The target is a DUF1934 domain-containing protein from Amylolactobacillus: MQLVQVRVKTTITQGPETESFEFSERGQLEELDGKFILNYRESGTIPVRIETMGNKVELKRGVAPANYSKLHFAVGQRVSTEYVVDGQTMEIATQTKSIKRSQPDVQSEKIVIEYDLYTGVNLVGNYFFELIFTK

The starting design is a 71-residue minibinder: RRRRRRRRSFKGEEFWLYEIINIVLVRLENMDDDDDDDDYREYLASLLERLSGKFEGLPWSFRRRRRRRRQ

Backbone model:
């Protein structure tokens, strides 16, 4: 378990409109056999857990069972999951276009995930998720 | 250039609310008009109203589309 600085930028596009959200938080990193588990609090409040499993990524946000989401990213795949608000479940799915990992410097690792978010057959938005953590 | 002034410092749950609002909007906009589940539609509309009161950037299309159905 290691303390890191976490920077996240998520850009969402819906037709001609684009919004971006940026976060800078302290987090906890656990690395095991080339995989990592990262935990931080979005805006200091909402817990986020990001875990890599081979070439896949899982992102959990919120507090189960009443208010949380769980996203799975696997390149070229549509993965259905749940999005829960006030205990009520909405079906969502990710269609992952790319996952790229790099090391901007010796103390940092970067992950970029491009994906589309669906609910049912309908597109919610095109997402560009950028995560950097620095030891 | 002024229109791109800068992202705001986020306080609490702004991204979480933004994402939920978008999901709810898409679900409402694509519900079948001959669907008999008016209770679910009303639930989603009520949820959207509650959440959008907390986030000023709500797309105007919600206001336009909520007038589609009359009983």
């Amino acid at each position: 378990m290691q303390l890191v600085q976490v920077r996240v930028k998520t850009t969402i596009t819906q037709g001609p409109e684009t919004e971006s959200f940026e976060f800078s938080e302290r987090g906890q990193l656990e690395e095991l056999d080339g995989k990592f588990i990262l935990n931080y609090r979005e805006s200091g409040t909402i817990p986020v857990r990001i875990e890599t499993m081979g070439n896949k990524v899982e992102l959990k946000r919120g507090v189960a069972p009443a208010n949380y989401s769980k996203l799975h990213f696997a390149v070229g795949q549509r993965v259905s999951t749940e999005y829960v608000v006030d205990g009520q479940t909405m079906e969502i799915a990710t269609q992952t276009k790319s996952i790229k990992r790099s090391q901007p410097d010796v103390q940092s690792e970067k992950i970029v995930i491009e994906y589309d978010l669906y609910t049912g057959v309908n597109l919610v938005g095109n997402y560009f998720f950028e995560l950097i953590f620095t030891k | 250039r002024r229109r791109r002034r800068r992202r705001r410092s986020f306080k609490g749950e702004e991204f979480w609310l933004y994402e939920i609002i978008n999901i709810v909007l898409v679900r409402l906009e694509n519900m079948d008009d001959d669907d008999d589940d008016d209770d679910y539609r009303e639930y989603l509309a009520s949820l959207l109203e509650r959440l959008s009161g907390k986030f000023e950037g709500l797309p105007w299309s919600f206001r336009r589309r909520r007038r589609r159905r009359r009983q």

The site lies mostly on the target's strands. It includes hydrophobic side chains (Ile12, Phe21, Tyr83, Val85, Met90, Val124) and charged ones (Glu19, Glu42, Arg61), and the binder meets it mainly through its first helix. All structures and changes in binding described here come from a predictive model, not from experiment. Each trial alters the parent sequence, the best binder design up to that point.

Trial 1 puts phenylalanine in place of both Glu19 and Ile20, and leucine in place of Arg27. Predicted binding is reduced. The binder's Glu19 forms a salt bridge with target Arg61 and hydrogen bonds with target Tyr83 and Tyr127, whereas phenylalanine can only pack. Phe20 extends to target Gln88 and Met90, while Leu27 loses the arginine's hydrogen bond to target Thr119 and its contact with Met90. Extra packing apparently fails to repay the lost polar bonds, though no single change can be blamed.

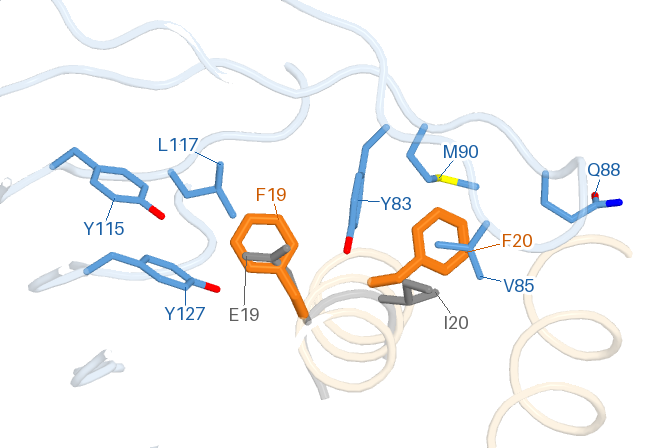
Phenylalanine in place of Glu19 and Ile20 near target Tyr83, Val85 and Tyr127, with old side chains gray, new ones orange and target residues blue. Each close-up shows one of several predicted models, with close polar atoms joined by dashes; the text follows the consensus of the predictions, so the two can differ.

Trial 2 has histidine in place of Phe10 and phenylalanine in place of Tyr18. The pair is predicted to be tolerated, and the parent sequence stays. Neither residue at position 10 holds a steady contact. Phe18 gives up the hydrogen bond to target Gln14 but still lies against target Ile12, Glu19 and Phe21, which suggests that the ring matters more than its hydroxyl.

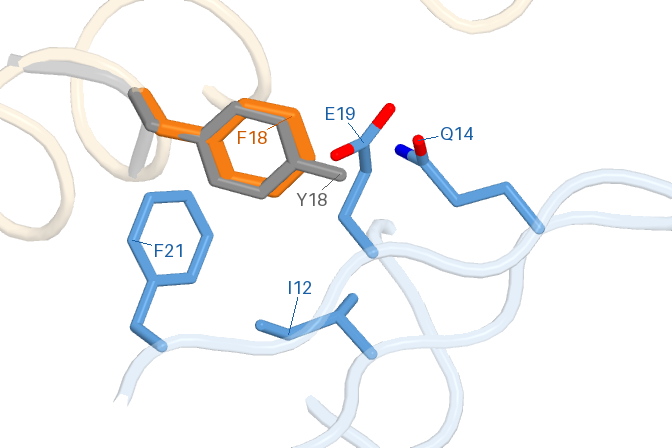
Phenylalanine in place of Tyr18, with target Ile12, Gln14, Glu19 and Phe21.

Trial 3 introduces alanine in place of Gly12 and histidine in place of Ser61. This design is a better predicted binder and becomes the parent sequence. Glycine only grazes the target, but alanine settles against target Phe23 and Glu42, and its methyl group may also steady the first helix. His61, in the third helix, reaches target Glu17, where serine had no lasting partner. The binder's Asn22 also gains hydrogen bonds to target Gln14 and the backbone of Val124. Either change could be responsible.

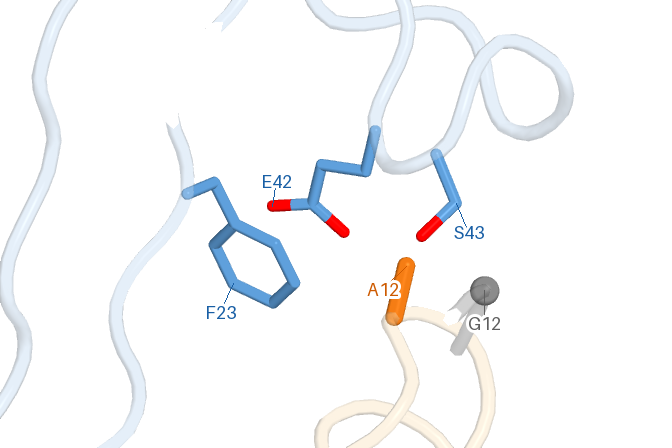
Alanine in place of Gly12 near target Phe23, Glu42 and Ser43, with the old binder overlaid on the new pose.

Trial 4, with glutamine in place of Lys11 and glutamate in place of Tyr18, is predicted to weaken binding. Gln11 merely brushes the target. Glu18 keeps contact with target Phe21 but loses Ile12 and Gln14, and it brings a negative charge close to target Glu19. Repulsion and the missing ring are plausible causes, despite a new salt bridge from binder Arg65 to that same target glutamate.

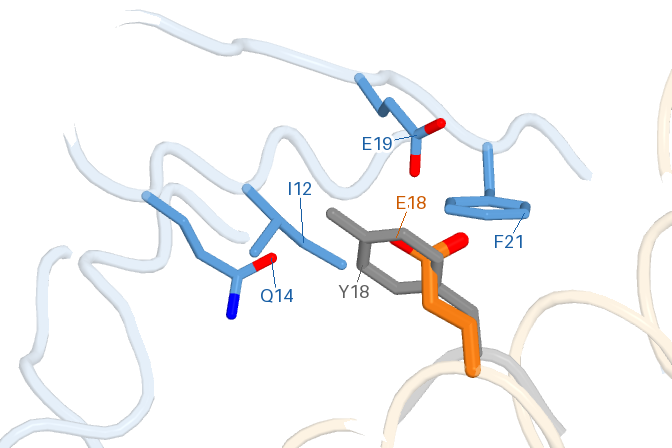
Glutamate in place of Tyr18, with target Ile12, Gln14, Glu19 and Phe21.

Trial 5 uses threonine in place of Tyr18 and tryptophan in place of Glu19. The result is less likely to bind, by the model. Thr18 still touches target Ile12 and Phe21 but falls short of Gln14 and Glu19. Trp19 reaches target Leu71, Ile92 and Leu117 and hydrogen-bonds to Tyr115, at the cost of the glutamate's bonds to Tyr83 and Tyr127. As in trial 1, a large ring seems a poor substitute for that carboxylate, although the shortened residue 18 may share the blame.

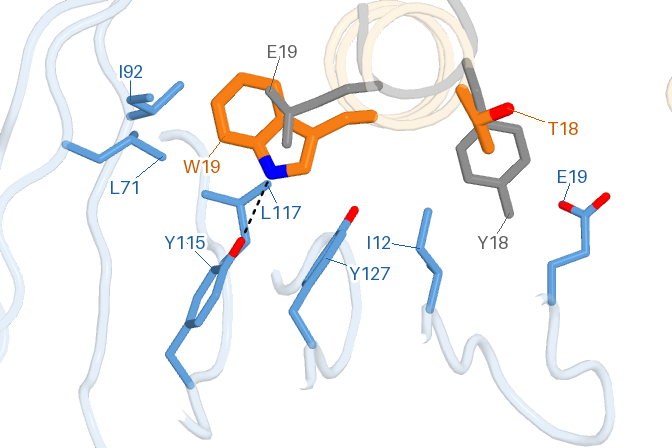
Threonine in place of Tyr18 and tryptophan in place of Glu19, with target residues including Ile12, Leu71, Tyr115 and Tyr127.

In trial 6, glutamine in place of Glu14 and arginine in place of Asn30 are together predicted to be damaging. Position 14 stays at the fringe of target Phe21, and position 30 still rests on target Asn122. The binder's Asn22 loses its hold on target Val124, but the contacts offer no clear explanation.

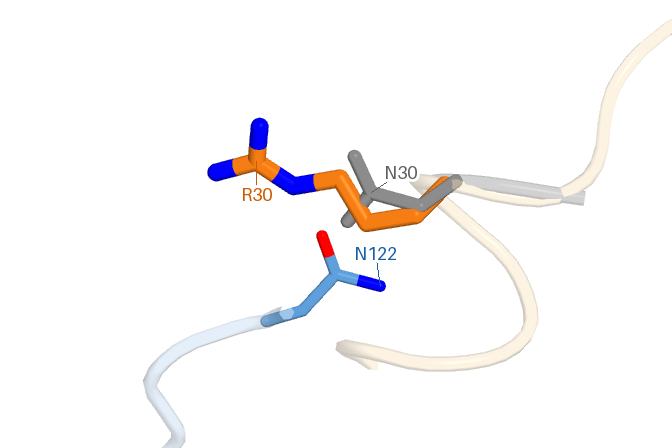
Arginine in place of Asn30, beside target Asn122.

Trial 7 combines glutamine in place of Arg8, glutamine in place of Phe15 and leucine in place of Arg50, giving a poorer predicted binder. Arg8 has only a faint contact to lose. Phe15, however, spans target Thr10, Ile12, Phe21 and Arg61, and the polar glutamine retains just Phe21. Leu50, in the second helix, cannot replace the salt bridge to target Asp86. Reduced hydrophobic cover and the lost charge pair could each contribute.

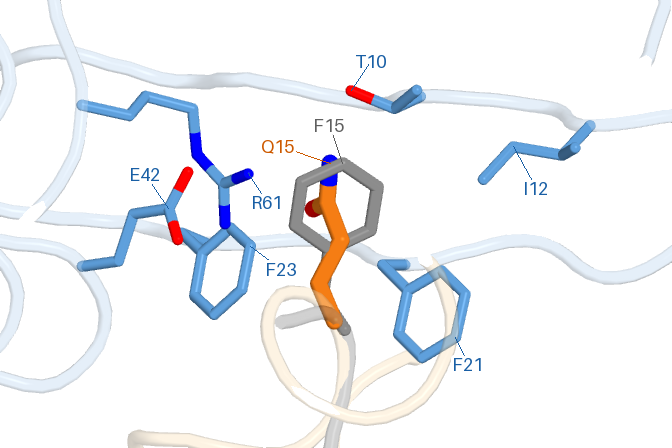
Glutamine in place of Phe15, with target residues including Thr10, Ile12, Phe21 and Arg61.

Trial 8 puts phenylalanine in place of Ile23, lysine in place of Leu44 and threonine in place of His61. Predicted binding is greatly reduced, and the model can no longer place the binder with confidence. In the parent sequence, Ile23 nestles among target Tyr83, Met90, Thr119 and Val124, His61 touches target Glu17, and Leu44 has no stable target contact. A rigid ring may be too bulky at position 23, or lysine may disturb the binder's own fold, but without a reliable structure these remain guesses.

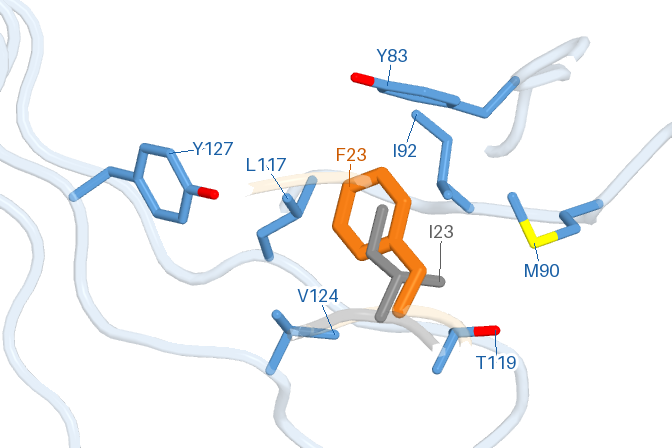
Phenylalanine in place of Ile23, with target residues including Tyr83, Met90, Thr119 and Val124.

Trial 9 has isoleucine in place of Phe10, glycine in place of Lys11 and isoleucine in place of Val26. The combination is predicted to weaken binding. Ile10 keeps target Phe21 but loses target Glu19, and Gly11 makes only glancing contacts. Ile26 meets target Thr119, Asn122 and Val124 just as valine does, while binder Asn22 again lets go of Val124. Glycine may loosen the loop ahead of the first helix, but the contacts leave the cause open.

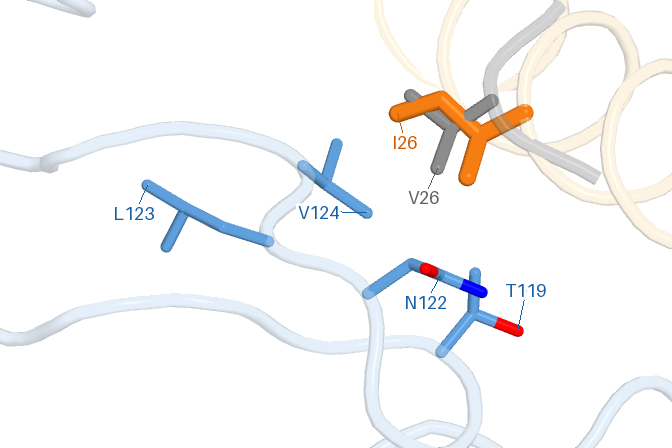
Isoleucine in place of Val26, with target Thr119, Asn122, Leu123 and Val124.

Trial 10, with valine in place of Ile23 and leucine in place of Val24, leaves predicted binding essentially unchanged, so neither is kept. Val23 holds on to target Val124 and picks up Ile92 while losing Tyr83, Met90 and Thr119. Leu24 only skims target Met90, against which Val24 packs. This hydrophobic patch seems to allow some reshuffling of aliphatic side chains.

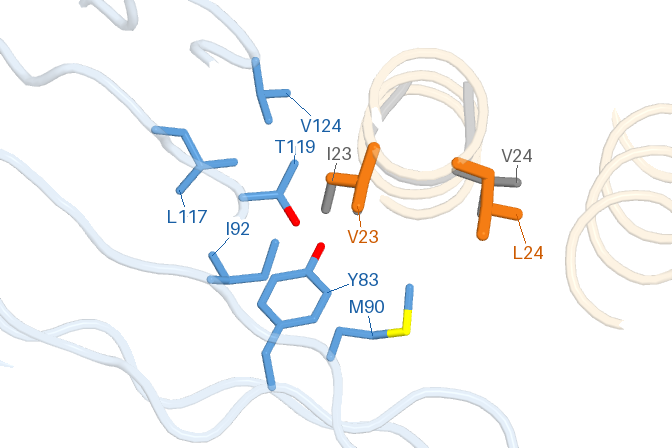
Valine in place of Ile23 and leucine in place of Val24, with target residues including Met90, Ile92 and Val124.

Trial 11 brings threonine in place of Val26, leucine in place of Arg27 and tryptophan in place of Tyr43. Predicted binding is improved, and all three enter the parent sequence. Thr26 preserves valine's contacts with target Thr119, Asn122 and Val124, and its hydroxyl may suit this partly polar edge. Leu27 trades a hydrogen bond to target Thr119 for added packing on Met90. The larger Trp43 covers target Val85 as well as Gln88. Broader hydrophobic contact is a reasonable explanation, though the credit cannot be divided. Leu27 also appears in trial 1, so its effect there may be masked by the accompanying changes.

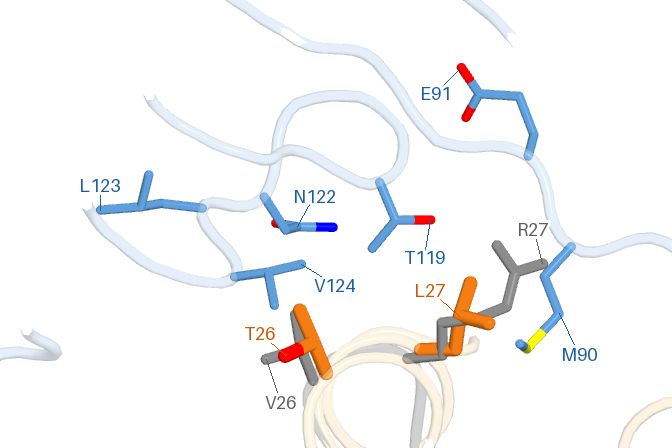
Threonine in place of Val26 and leucine in place of Arg27, with target residues including Met90, Thr119 and Asn122.

In trial 12, methionine in place of Glu14 and leucine in place of Ile23 are predicted to be tolerated, and the parent sequence stands. Position 14 remains marginal to target Phe21. Leu23 keeps target Tyr83, Met90 and Ile92, exchanging Leu117 and Val124 for Thr119. Again, the exact aliphatic shape appears to matter little here.

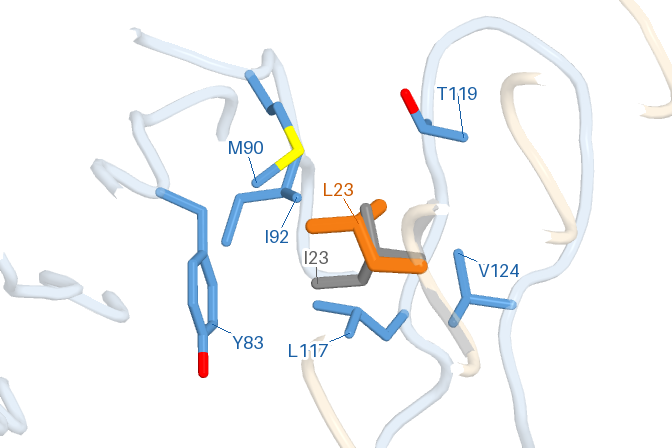
Leucine in place of Ile23, with target Tyr83, Met90, Ile92, Leu117, Thr119 and Val124.

Trial 13 puts asparagine in place of Lys11 and serine in place of Asn22. The design is more likely to bind, by the model, and both changes carry forward. Residue 11 hardly meets target Phe21 in either form. Ser22 keeps the hydrogen bond to target Gln14 and drops the contacts with Val124, while binder Tyr18 now packs against Gln14. The smaller serine may let the helix settle closer, but the contacts say little. The result does caution against blaming earlier setbacks on Asn22 losing Val124.

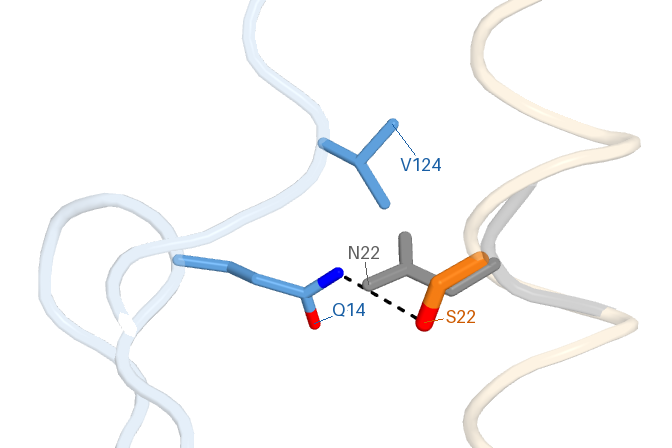
Serine in place of Asn22, with target Gln14 and Val124.

Trial 14 uses tyrosine in place of Phe10 and leucine in place of Phe15. Predicted binding is about the same, and neither is adopted. Tyr10 maintains the backbone hydrogen bonds to target Ser20 and Glu22 and lies against Glu19 as well as Phe21. Leu15 retains target Thr10 and Phe21 but not Ile12 or Arg61. Set beside the glutamine of trial 7, this suggests that position 15 needs hydrophobic character more than a ring.

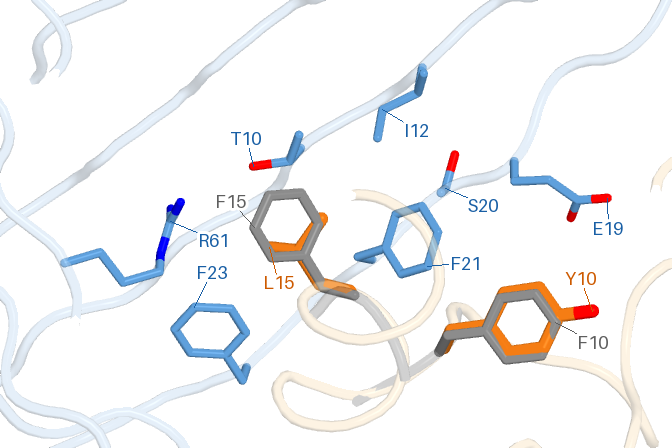
Tyrosine in place of Phe10 and leucine in place of Phe15, with target residues including Thr10, Ser20 and Phe21.

Trial 15 introduces isoleucine in place of Ser9 and arginine in place of Trp16. The pair is predicted to be advantageous and joins the parent sequence. Ile9 meets target Phe21 and Glu22, as serine does, but its branched side chain favors a strand-like backbone, which may help beside the target's strand. Trp16 by now rests only on target Arg61. Arginine keeps that contact and adds packing on target Ile46, a salt bridge to Glu42 and a hydrogen bond to Ser43. These polar bonds are an appealing explanation, although Ile9 may contribute too.

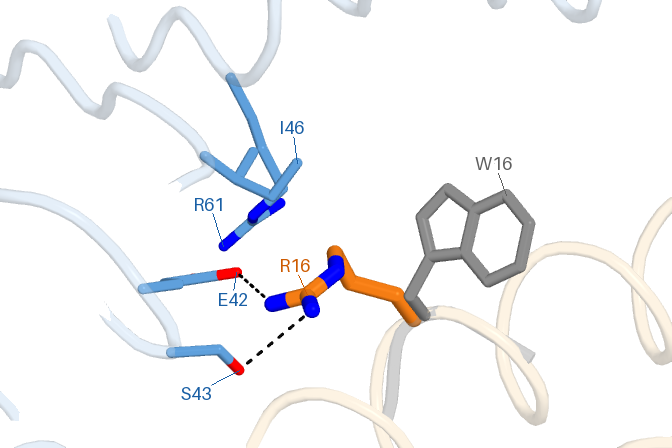
Arginine in place of Trp16, with target Glu42, Ser43, Ile46 and Arg61.

Trial 16, with leucine in place of Phe15 and methionine in place of Leu58, is predicted to be tolerated and does not displace the parent sequence. Leu15 again gives up target Ile12 and Arg61 while keeping Thr10 and Phe21. Position 58, in a loop, has no consistent target partner either way, so this is a cleaner sign that leucine suffices at 15.

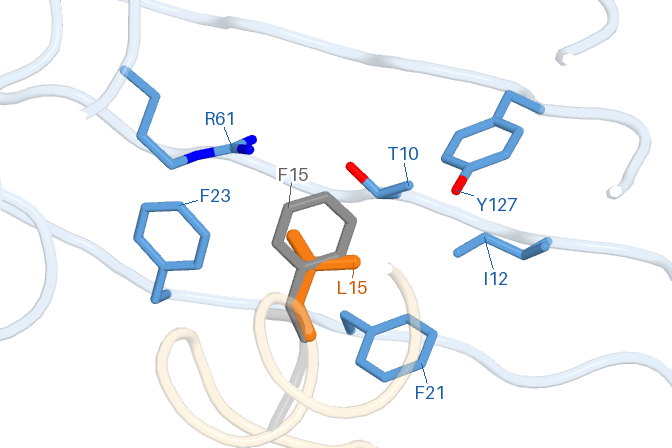
Leucine in place of Phe15, with target residues including Thr10, Ile12, Phe21 and Arg61.

Trial 17 combines tyrosine in place of Phe10, leucine in place of Phe15 and glutamine in place of Lys54. Predicted binding is effectively unchanged, and the parent sequence remains. Tyr10 reproduces phenylalanine's contacts, Leu15 narrows its reach to target Thr10 and Phe21, and residue 54 stays out of steady contact. A new hydrogen bond from binder His61 to target Glu19 brings no evident benefit.

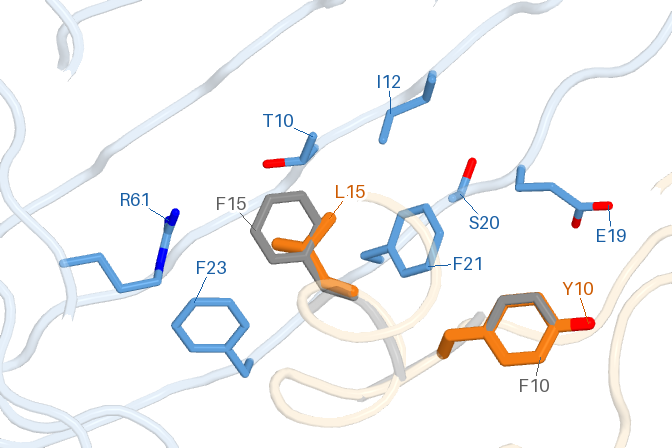
Tyrosine in place of Phe10 and leucine in place of Phe15, with target residues including Thr10, Glu19 and Phe21.

The best design comes from trial 15 and carries the changes of trials 3, 11, 13 and 15. It is a far better predicted binder than the start, with a confidently modelled interface: RRRRRRRRIFNAEEFRLYEIISIVLTLLENMDDDDDDDDYREWLASLLERLSGKFEGLPWHFRRRRRRRRQ

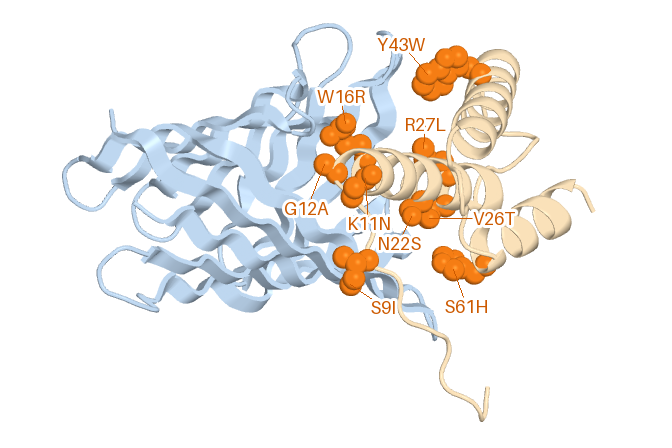
The final complex, with the target pale blue, the binder pale orange and side chains that differ from the start as orange spheres.

For this target, the predictions favor a helix laid across the strands, with hydrophobic packing at both ends of the site and polar bonds between. Near target Phe21, that means phenylalanine or leucine at binder position 15, an aromatic ring at 18, alanine at 12, and a loop whose residue 10 pairs its backbone with the target's strand. Around target Met90 and Val85, it means an aliphatic residue at 23, supported by binder Ile20, Val24, Leu27 and Trp43. The favored polar side chains are binder Glu19 facing target Arg61, Tyr83 and Tyr127, binder Arg16 facing target Glu42, binder Ser22 facing target Gln14, and binder Arg50 facing target Asp86. Because the changes come in groups, each preference is an inference. With that caveat, the predictions argue against large rings at 19 or 23, a polar residue at 15, and a short or acidic side chain at 18.